# Reshaping a minibinder against a bacterial VOC domain protein

The target was a bacterial VOC domain-containing protein, possibly represented here by a single domain. The site ran along its β-strands and took in the N-terminus and several loops. The starting design was an 87-residue minibinder built of strands and loops. Every structure and outcome here was computed, and none came from an experiment.

Target sequence: MIDHITLHVSNAERSIAFYTKALSPLGYIPKAHHEPTIGFGVDDGTPRSDFYISPMDDPAQQPIPTHIAFRATNEQAVRDFYEAAITAGGMDNGRPGPRAYHSGYYAAFVLDPDGNNIEAVTDWSHTSQS

Starting binder: DRSRRFEAILRVDKDDRLTELRLTDYRNGLQIHMSLDDPNHPYGTPPPGSVTAKLSPDGLTLTLEDSTGNRIEIHFRPEDPVELRRQ

Computed backbone of the complex, before any changes:
Amino acid sequence: MIDHITLHVSNAERSIAFYTKALSPLGYIPKAHHEPTIGFGVDDGTPRSDFYISPMDDPAQQPIPTHIAFRATNEQAVRDFYEAAITAGGMDNGRPGPRAYHSGYYAAFVLDPDGNNIEAVTDWSHTSQS
Amino acid sequence: DRSRRFEAILRVDKDDRLTELRLTDYRNGLQIHMSLDDPNHPYGTPPPGSVTAKLSPDGLTLTLEDSTGNRIEIHFRPEDPVELRRQ
Repeated sequence: MIDHITLHVSNAERSIAFYTKALSPLGYIPKAHHEPTIGFGVDDGTPRSDFYISPMDDPAQQPIPTHIAFRATNEQAVRDFYEAAITAGGMDNGRPGPRAYHSGYYAAFVLDPDGNNIEAVTDWSHTSQS
Repeated sequence: DRSRRFEAILRVDKDDRLTELRLTDYRNGLQIHMSLDDPNHPYGTPPPGSVTAKLSPDGLTLTLEDSTGNRIEIHFRPEDPVELRRQ
């Protein structure tokens, strides 16, 4: 099980602004502030963060493009993520819709400011969370 | 069918270059799915062989690094260890 991920970005202020807006429909807020690192987590009344943004050691270099998926509670949250991410300056990489990967898979894909492929997804397994 | 579980696939070649990474967490509120080398979304994934992978001795920290020193750190909970498979 993943405890947390740290993503190294070329411009921390730009990426923080992007993810604050894009992840809001998924229930994420900025929670941990350990300058220069910022942590995001679900707004659940705890200090727990599972997605961290940190600046690269050399801001002139390009970060590794990476595919990260965030699980959404339902299809509407997937659509809301896509709209928020595009509005925040993200780049379309797959409009909200069903995918043939496996049962009930509904997802959207947006490129973040560094070209990382960011996905929001709901599928069969979401209905088993209680 | 991988219903209702944590799935982790981590493969490296003989030089510790990453050849496959898929991490899917189906079981909790931490809902981060990371996939490298995704043929359905070729934008936003690194080329094969461009990234080295190192797993900490306790199996709980995965570091992905390119030739320029840029890195990604992934931390795992102790109850769900990750397996490193060499080719």

Each candidate was made from the best design so far, the parent sequence, and compared with it. Replacements always refer to the binder.

## 1. F6L

F6L ranked worse than the starting design. Binder F6, in the first strand, had rested against target M1 and I2, and with leucine no reliable pose emerged. Leucine is hydrophobic too, so the missing ingredient was probably the ring's bulk or flat surface.

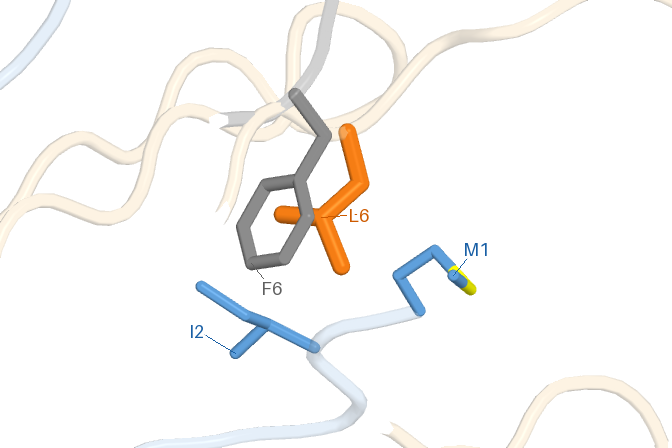
F6L beside target M1 and I2, with the old side chain gray, the new one orange and target residues blue, as in all the close-ups. These views use one predicted model apiece and draw its polar contacts as dashes; the discussion ignores those that don't recur across predictions.

## 2. I32K

The calculation disfavored I32K. Binder I32, in the third strand, had lain against target I5, and the lysine version could not be placed with confidence. Burying a charge against that hydrophobic side chain would likely be costly.

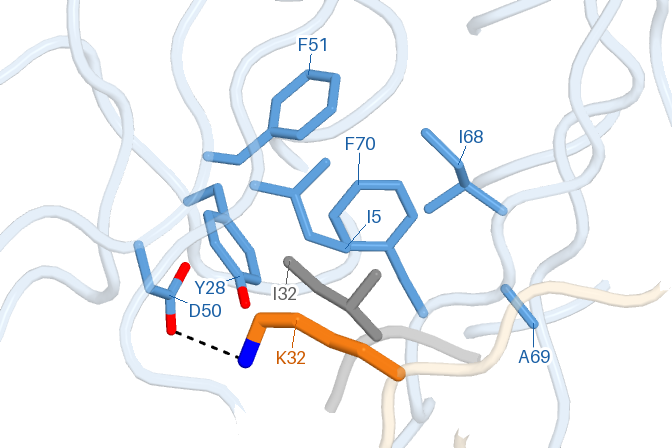
I32K with target residues including I5, D50, I68 and F70.

## 3. M34N

M34N left the ranking about where it was, and the parent sequence was kept. Binder M34, also in the third strand, had packed against target T66. The shorter, polar asparagine only grazed target T66 and H67, and binder I72 lost contact with target I64. Apparently neither contact was decisive.

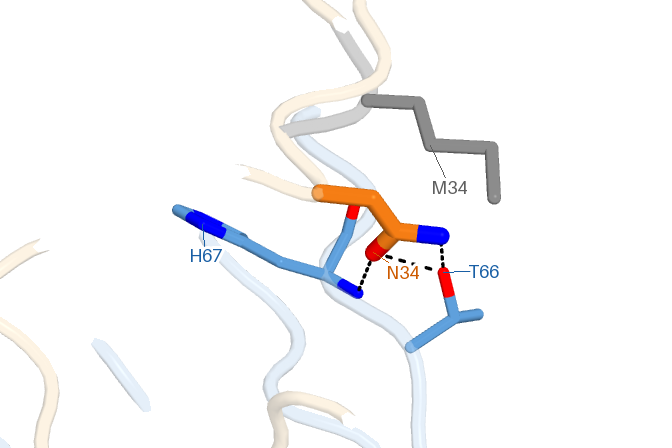
M34N near target T66 and H67, with the old binder overlaid on the new pose.

## 4. R2Q+D25P+D80N

R2Q+D25P+D80N came out behind in the prediction. Binder R2 had only brushed target W124, while binder D25 and D80 both touched target M1, with D80 hydrogen bonding to its backbone. No dependable pose remained. Proline lacks a backbone NH and could have disturbed the second strand, but this candidate could not separate the replacements.

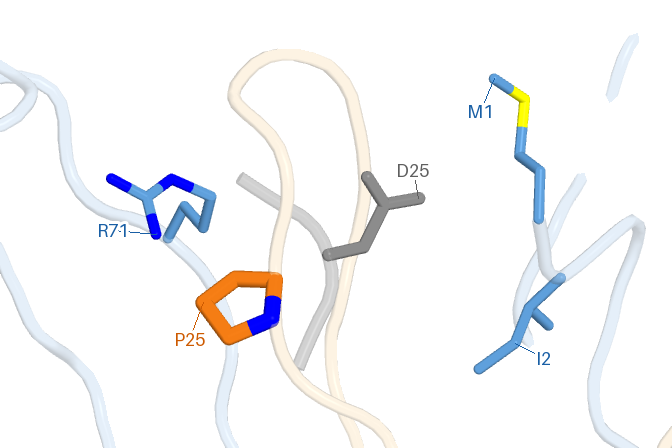
D25P with target M1, I2 and R71.

## 5. V51Y+E73S+H75F

Predicted affinity decreased with V51Y+E73S+H75F, and the pose became uncertain. Binder V51, in a loop, had touched target I64. In the sixth strand, binder E73 had paired its backbone with target T6, and binder H75 with target D3 and H4, also packing against H4. Such pairing can in principle survive a side-chain change, so altered packing or strand stability may have been responsible, though no single replacement could be blamed.

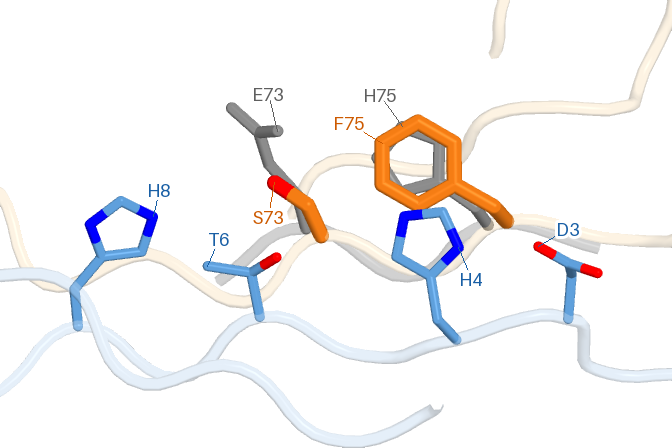
H75F and E73S opposite target D3, H4, T6 and H8.

## 6. L30N

L30N ranked worse. Binder L30, in the loop before the third strand, had leaned on target D50, and asparagine yielded no trustworthy complex. Although that neighbor was charged, the position seemed to need a hydrophobic side chain.

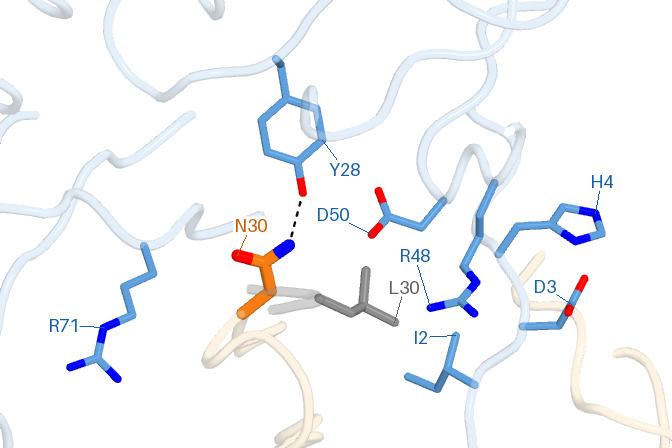
L30N with target residues including I2, R48, D50 and R71.

## 7. D25V

D25V was disfavored by the calculation. Binder D25 had sat against target M1, and with valine the binding geometry was unresolved. Valine usually suits a strand, which suggested that aspartate's polarity mattered beside the target's N-terminus.

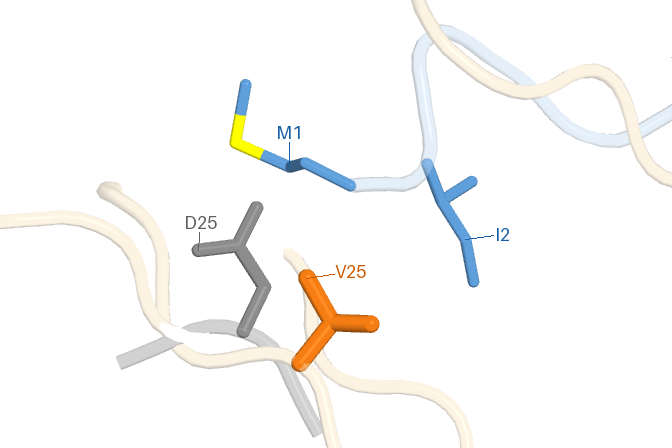
D25V next to target M1 and I2.

## 8. D80N

D80N made no appreciable difference to the ranking and was not carried forward. Like the aspartate, binder N80 packed against target M1 and hydrogen bonded to its backbone, while binder I72 traded target I64 for L7. The negative charge at this loop position therefore looked dispensable.

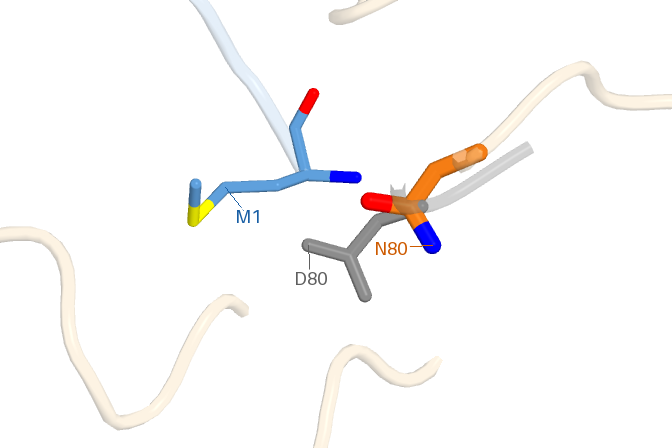
D80N beside target M1.

## 9. D25Y

With D25Y, predicted affinity decreased. Where binder D25 had touched target M1, the large aromatic side chain gave no convincing pose. Together with the valine result, this pointed to a preference for a small polar or acidic group.

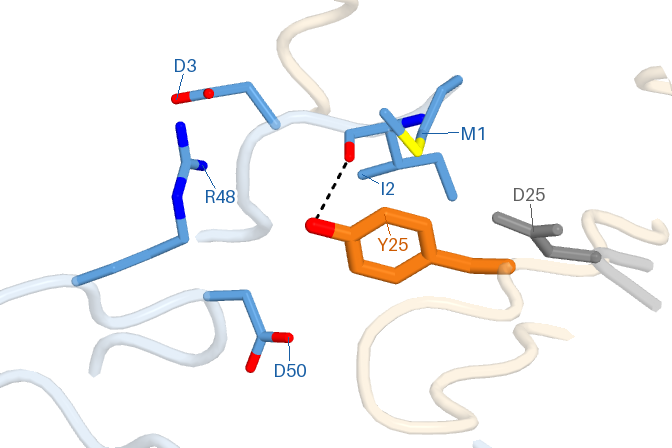
D25Y with target M1, I2, D3, R48 and D50.

## 10. F6W+D66N+R71H

F6W+D66N+R71H came out far ahead in the prediction and became the parent sequence. Binder W6 packed against target M1, where phenylalanine had reached both M1 and I2. Binder N66, in the fifth strand, kept the aspartate's contact with target I64 and added hydrogen bonds to the backbone of target Q62 and P63, plausibly because an amide can donate where a carboxylate cannot. In the sixth strand, binder H71 gave up the arginine's salt bridge to target D57, instead packing against target H8 and bonding to it through its own backbone.

Elsewhere, binder L23 reached target M1, and binder D25 and T68 bonded to the backbone of target M1 and Q62, respectively. Binder R27 left target M1, binder V51 left target I64, and binder R77 lost its salt bridge to target D3. The gain belonged to the replacements as a set.

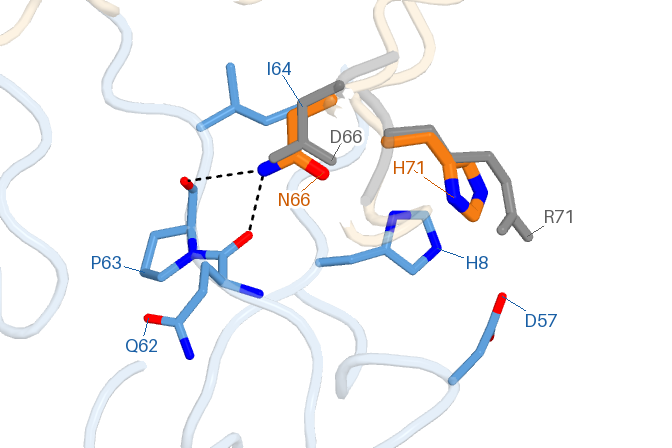
R71H and D66N with target H8, D57, Q62, P63 and I64.

## 11. Y43H

Y43H ranked better and was carried forward. Binder Y43, in a loop, had only skimmed target N93 and N117, and the smaller histidine skimmed just N117. Meanwhile, binder Y26 gained packing against target S125, and binder I74 against target I2. The local contacts did not explain the improvement, which may have reflected a small change in seating.

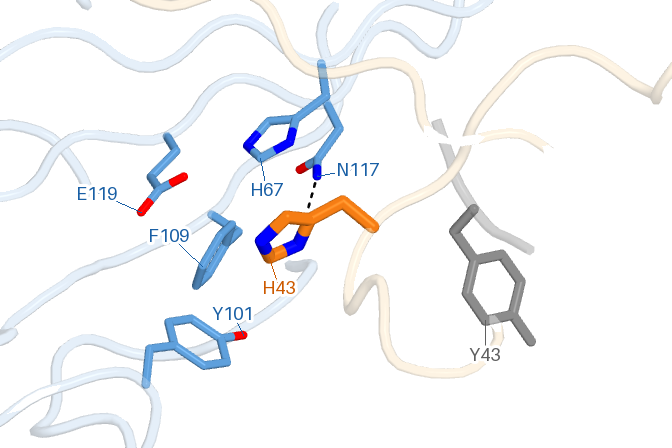
Y43H near target H67, Y101, F109, N117 and E119, with the old binder overlaid on the new pose.

## 12. L30I

Predicted affinity increased with L30I, which joined the parent sequence. Binder L30 had by then been packing against target D50 and F70. Isoleucine instead made a backbone hydrogen bond to target R71, and binder D80 lost its bond to the backbone of target M1. Isoleucine kept the hydrophobic character that asparagine had removed, and its β-branching may have favored an extended backbone suited to the new bond.

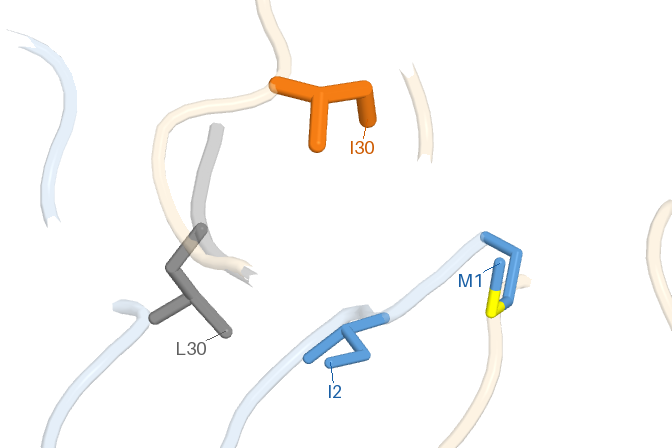
L30I with target M1 and I2, with the old binder overlaid on the new pose.

## 13. W6L+Q31E+L60T

W6L+Q31E+L60T ranked far worse. Binder L6 scarcely reached target M1, against which tryptophan had packed. Binder Q31, in a loop, had touched target V42 and paired its backbone with target R71. Glutamate instead paired with target A69 and formed a salt bridge to target R71, suggesting a shift in register. Binder position 60 had no consistent target contact either way. The new salt bridge evidently did not rescue the combination.

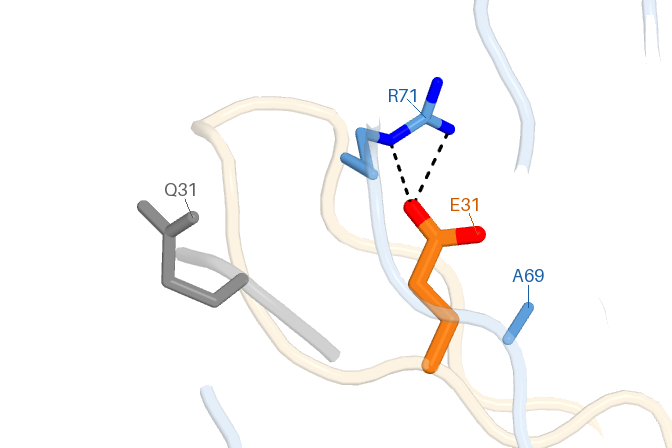
Q31E with target A69 and R71, with the old binder overlaid on the new pose.

## 14. W6L

On its own, W6L fell far behind in the prediction, so it could have accounted for the previous loss. Yet binder L6 touched both target M1 and I2, where tryptophan had touched only M1. Binder L23 lost target M1, and binder D25 moved its hydrogen bond from the backbone of target M1 to that of I2. Binder R27 and E73 gained contact with target M1 and H8, respectively. As with F6L, the likely reading was that a large aromatic ring helped organize the surface receiving the target's N-terminus.

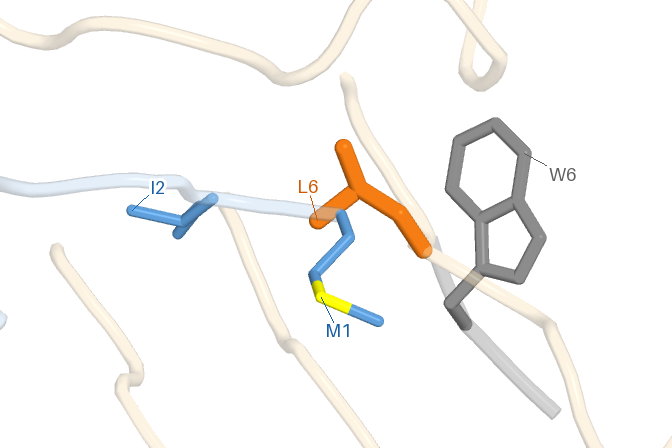
W6L beside target M1 and I2, with the old binder overlaid on the new pose.

## 15. R27V

The calculation disfavored R27V. Binder R27, in a loop, had made a backbone hydrogen bond to target R71, which valine barely approached. Binder Y26 took up such a bond and binder I30 gained contact with target I2, without making up the difference. Since the lost bond came from the backbone, valine may have acted by changing the loop's shape.

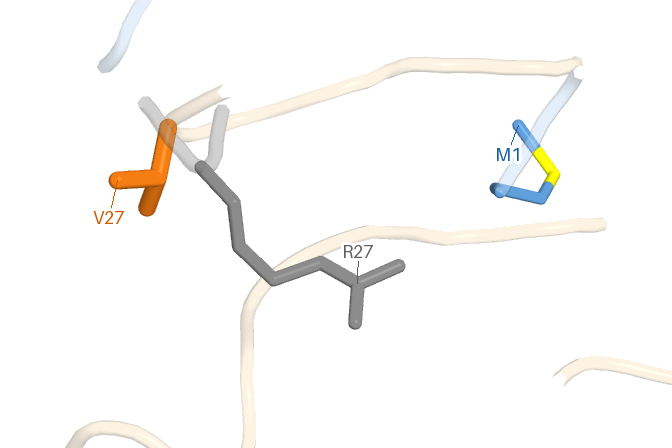
R27V with target M1.

## 16. H71R

Restoring arginine with H71R decreased predicted affinity. Binder R71 kept the backbone bond to target H8, added a side-chain bond to it and recovered the salt bridge to target D57, but lost histidine's packing against H8. Binder G29 also paired with target R71, and binder D80 bonded again to target M1. The extra polar contacts did not pay, which suggested that the compact ring against target H8 was worth more.

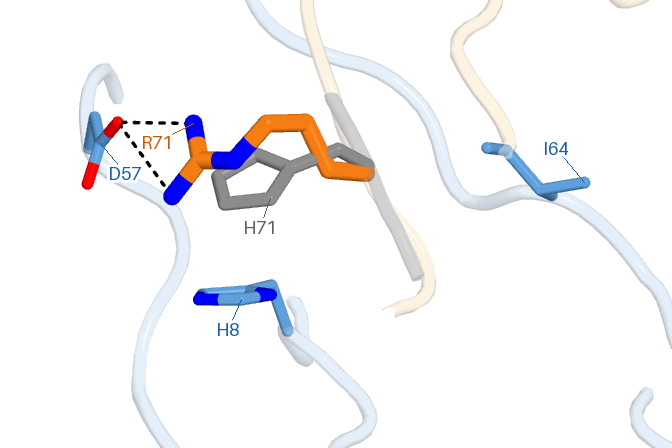
H71R with target H8, D57 and I64.

## 17. R2E

R2E ranked worse. Binder R2, in the opening loop, had only grazed target S130, and glutamate made no lasting target contact. So faint a contact hardly explained the result, though the charge reversal may have acted at longer range or within the binder.

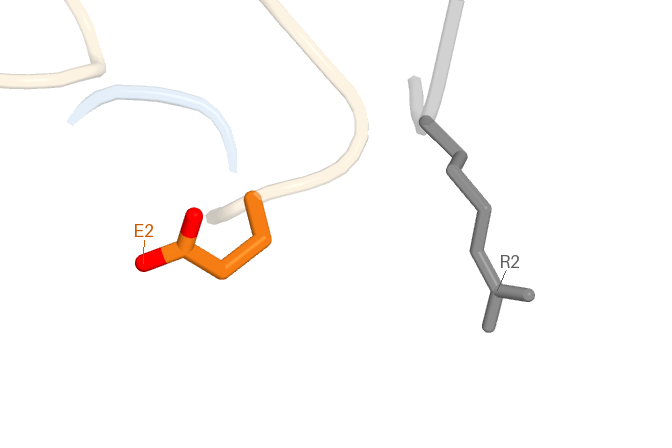
R2E, with the old binder overlaid on the new pose and no target residue close enough to be drawn.

## What this target wants from a binder

The best design was candidate 12, carrying F6W+L30I+Y43H+D66N+R71H. It ranked far better than the start, with a confidently predicted interface.

Final binder: DRSRRWEAILRVDKDDRLTELRLTDYRNGIQIHMSLDDPNHPHGTPPPGSVTAKLSPDGLTLTLENSTGNHIEIHFRPEDPVELRRQ

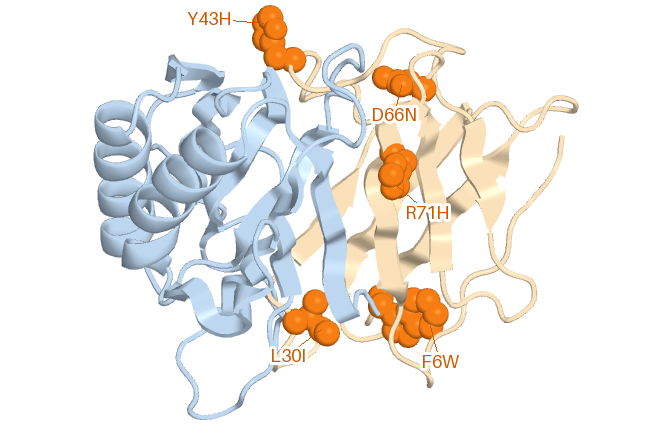
The final complex, with the target pale blue, the binder pale orange and side chains that differ from the start as orange spheres.

The modelled interface rested on backbone pairing along two stretches. Binder E73, H75 and R77 ran along the target from T6 to M1, while binder Q31, H33 and S35 paired with target R71, A69 and H67. Hydrophobic side chains filled in around them, with binder I32 against target D50 and F70, binder I72 against target L7, I64 and T66, and binder L23, I74 and F76 around target I2.

The predictions favored a large aromatic at binder position 6 and aspartate at 25, both against target M1. They also favored isoleucine at 30, a hydrophobic residue at 32, histidine at 71 against target H8, and, for less clear reasons, histidine at 43 and arginine at 2 and 27. Asparagine at 66 bonded to the target's Q62–P63 backbone but was never tested alone. Binder positions 34 and 80 tolerated asparagine.

The calculation argued against leucine at binder position 6, valine or tyrosine at 25, asparagine at 30, lysine at 32, and giving up the ring at 71 for a salt bridge.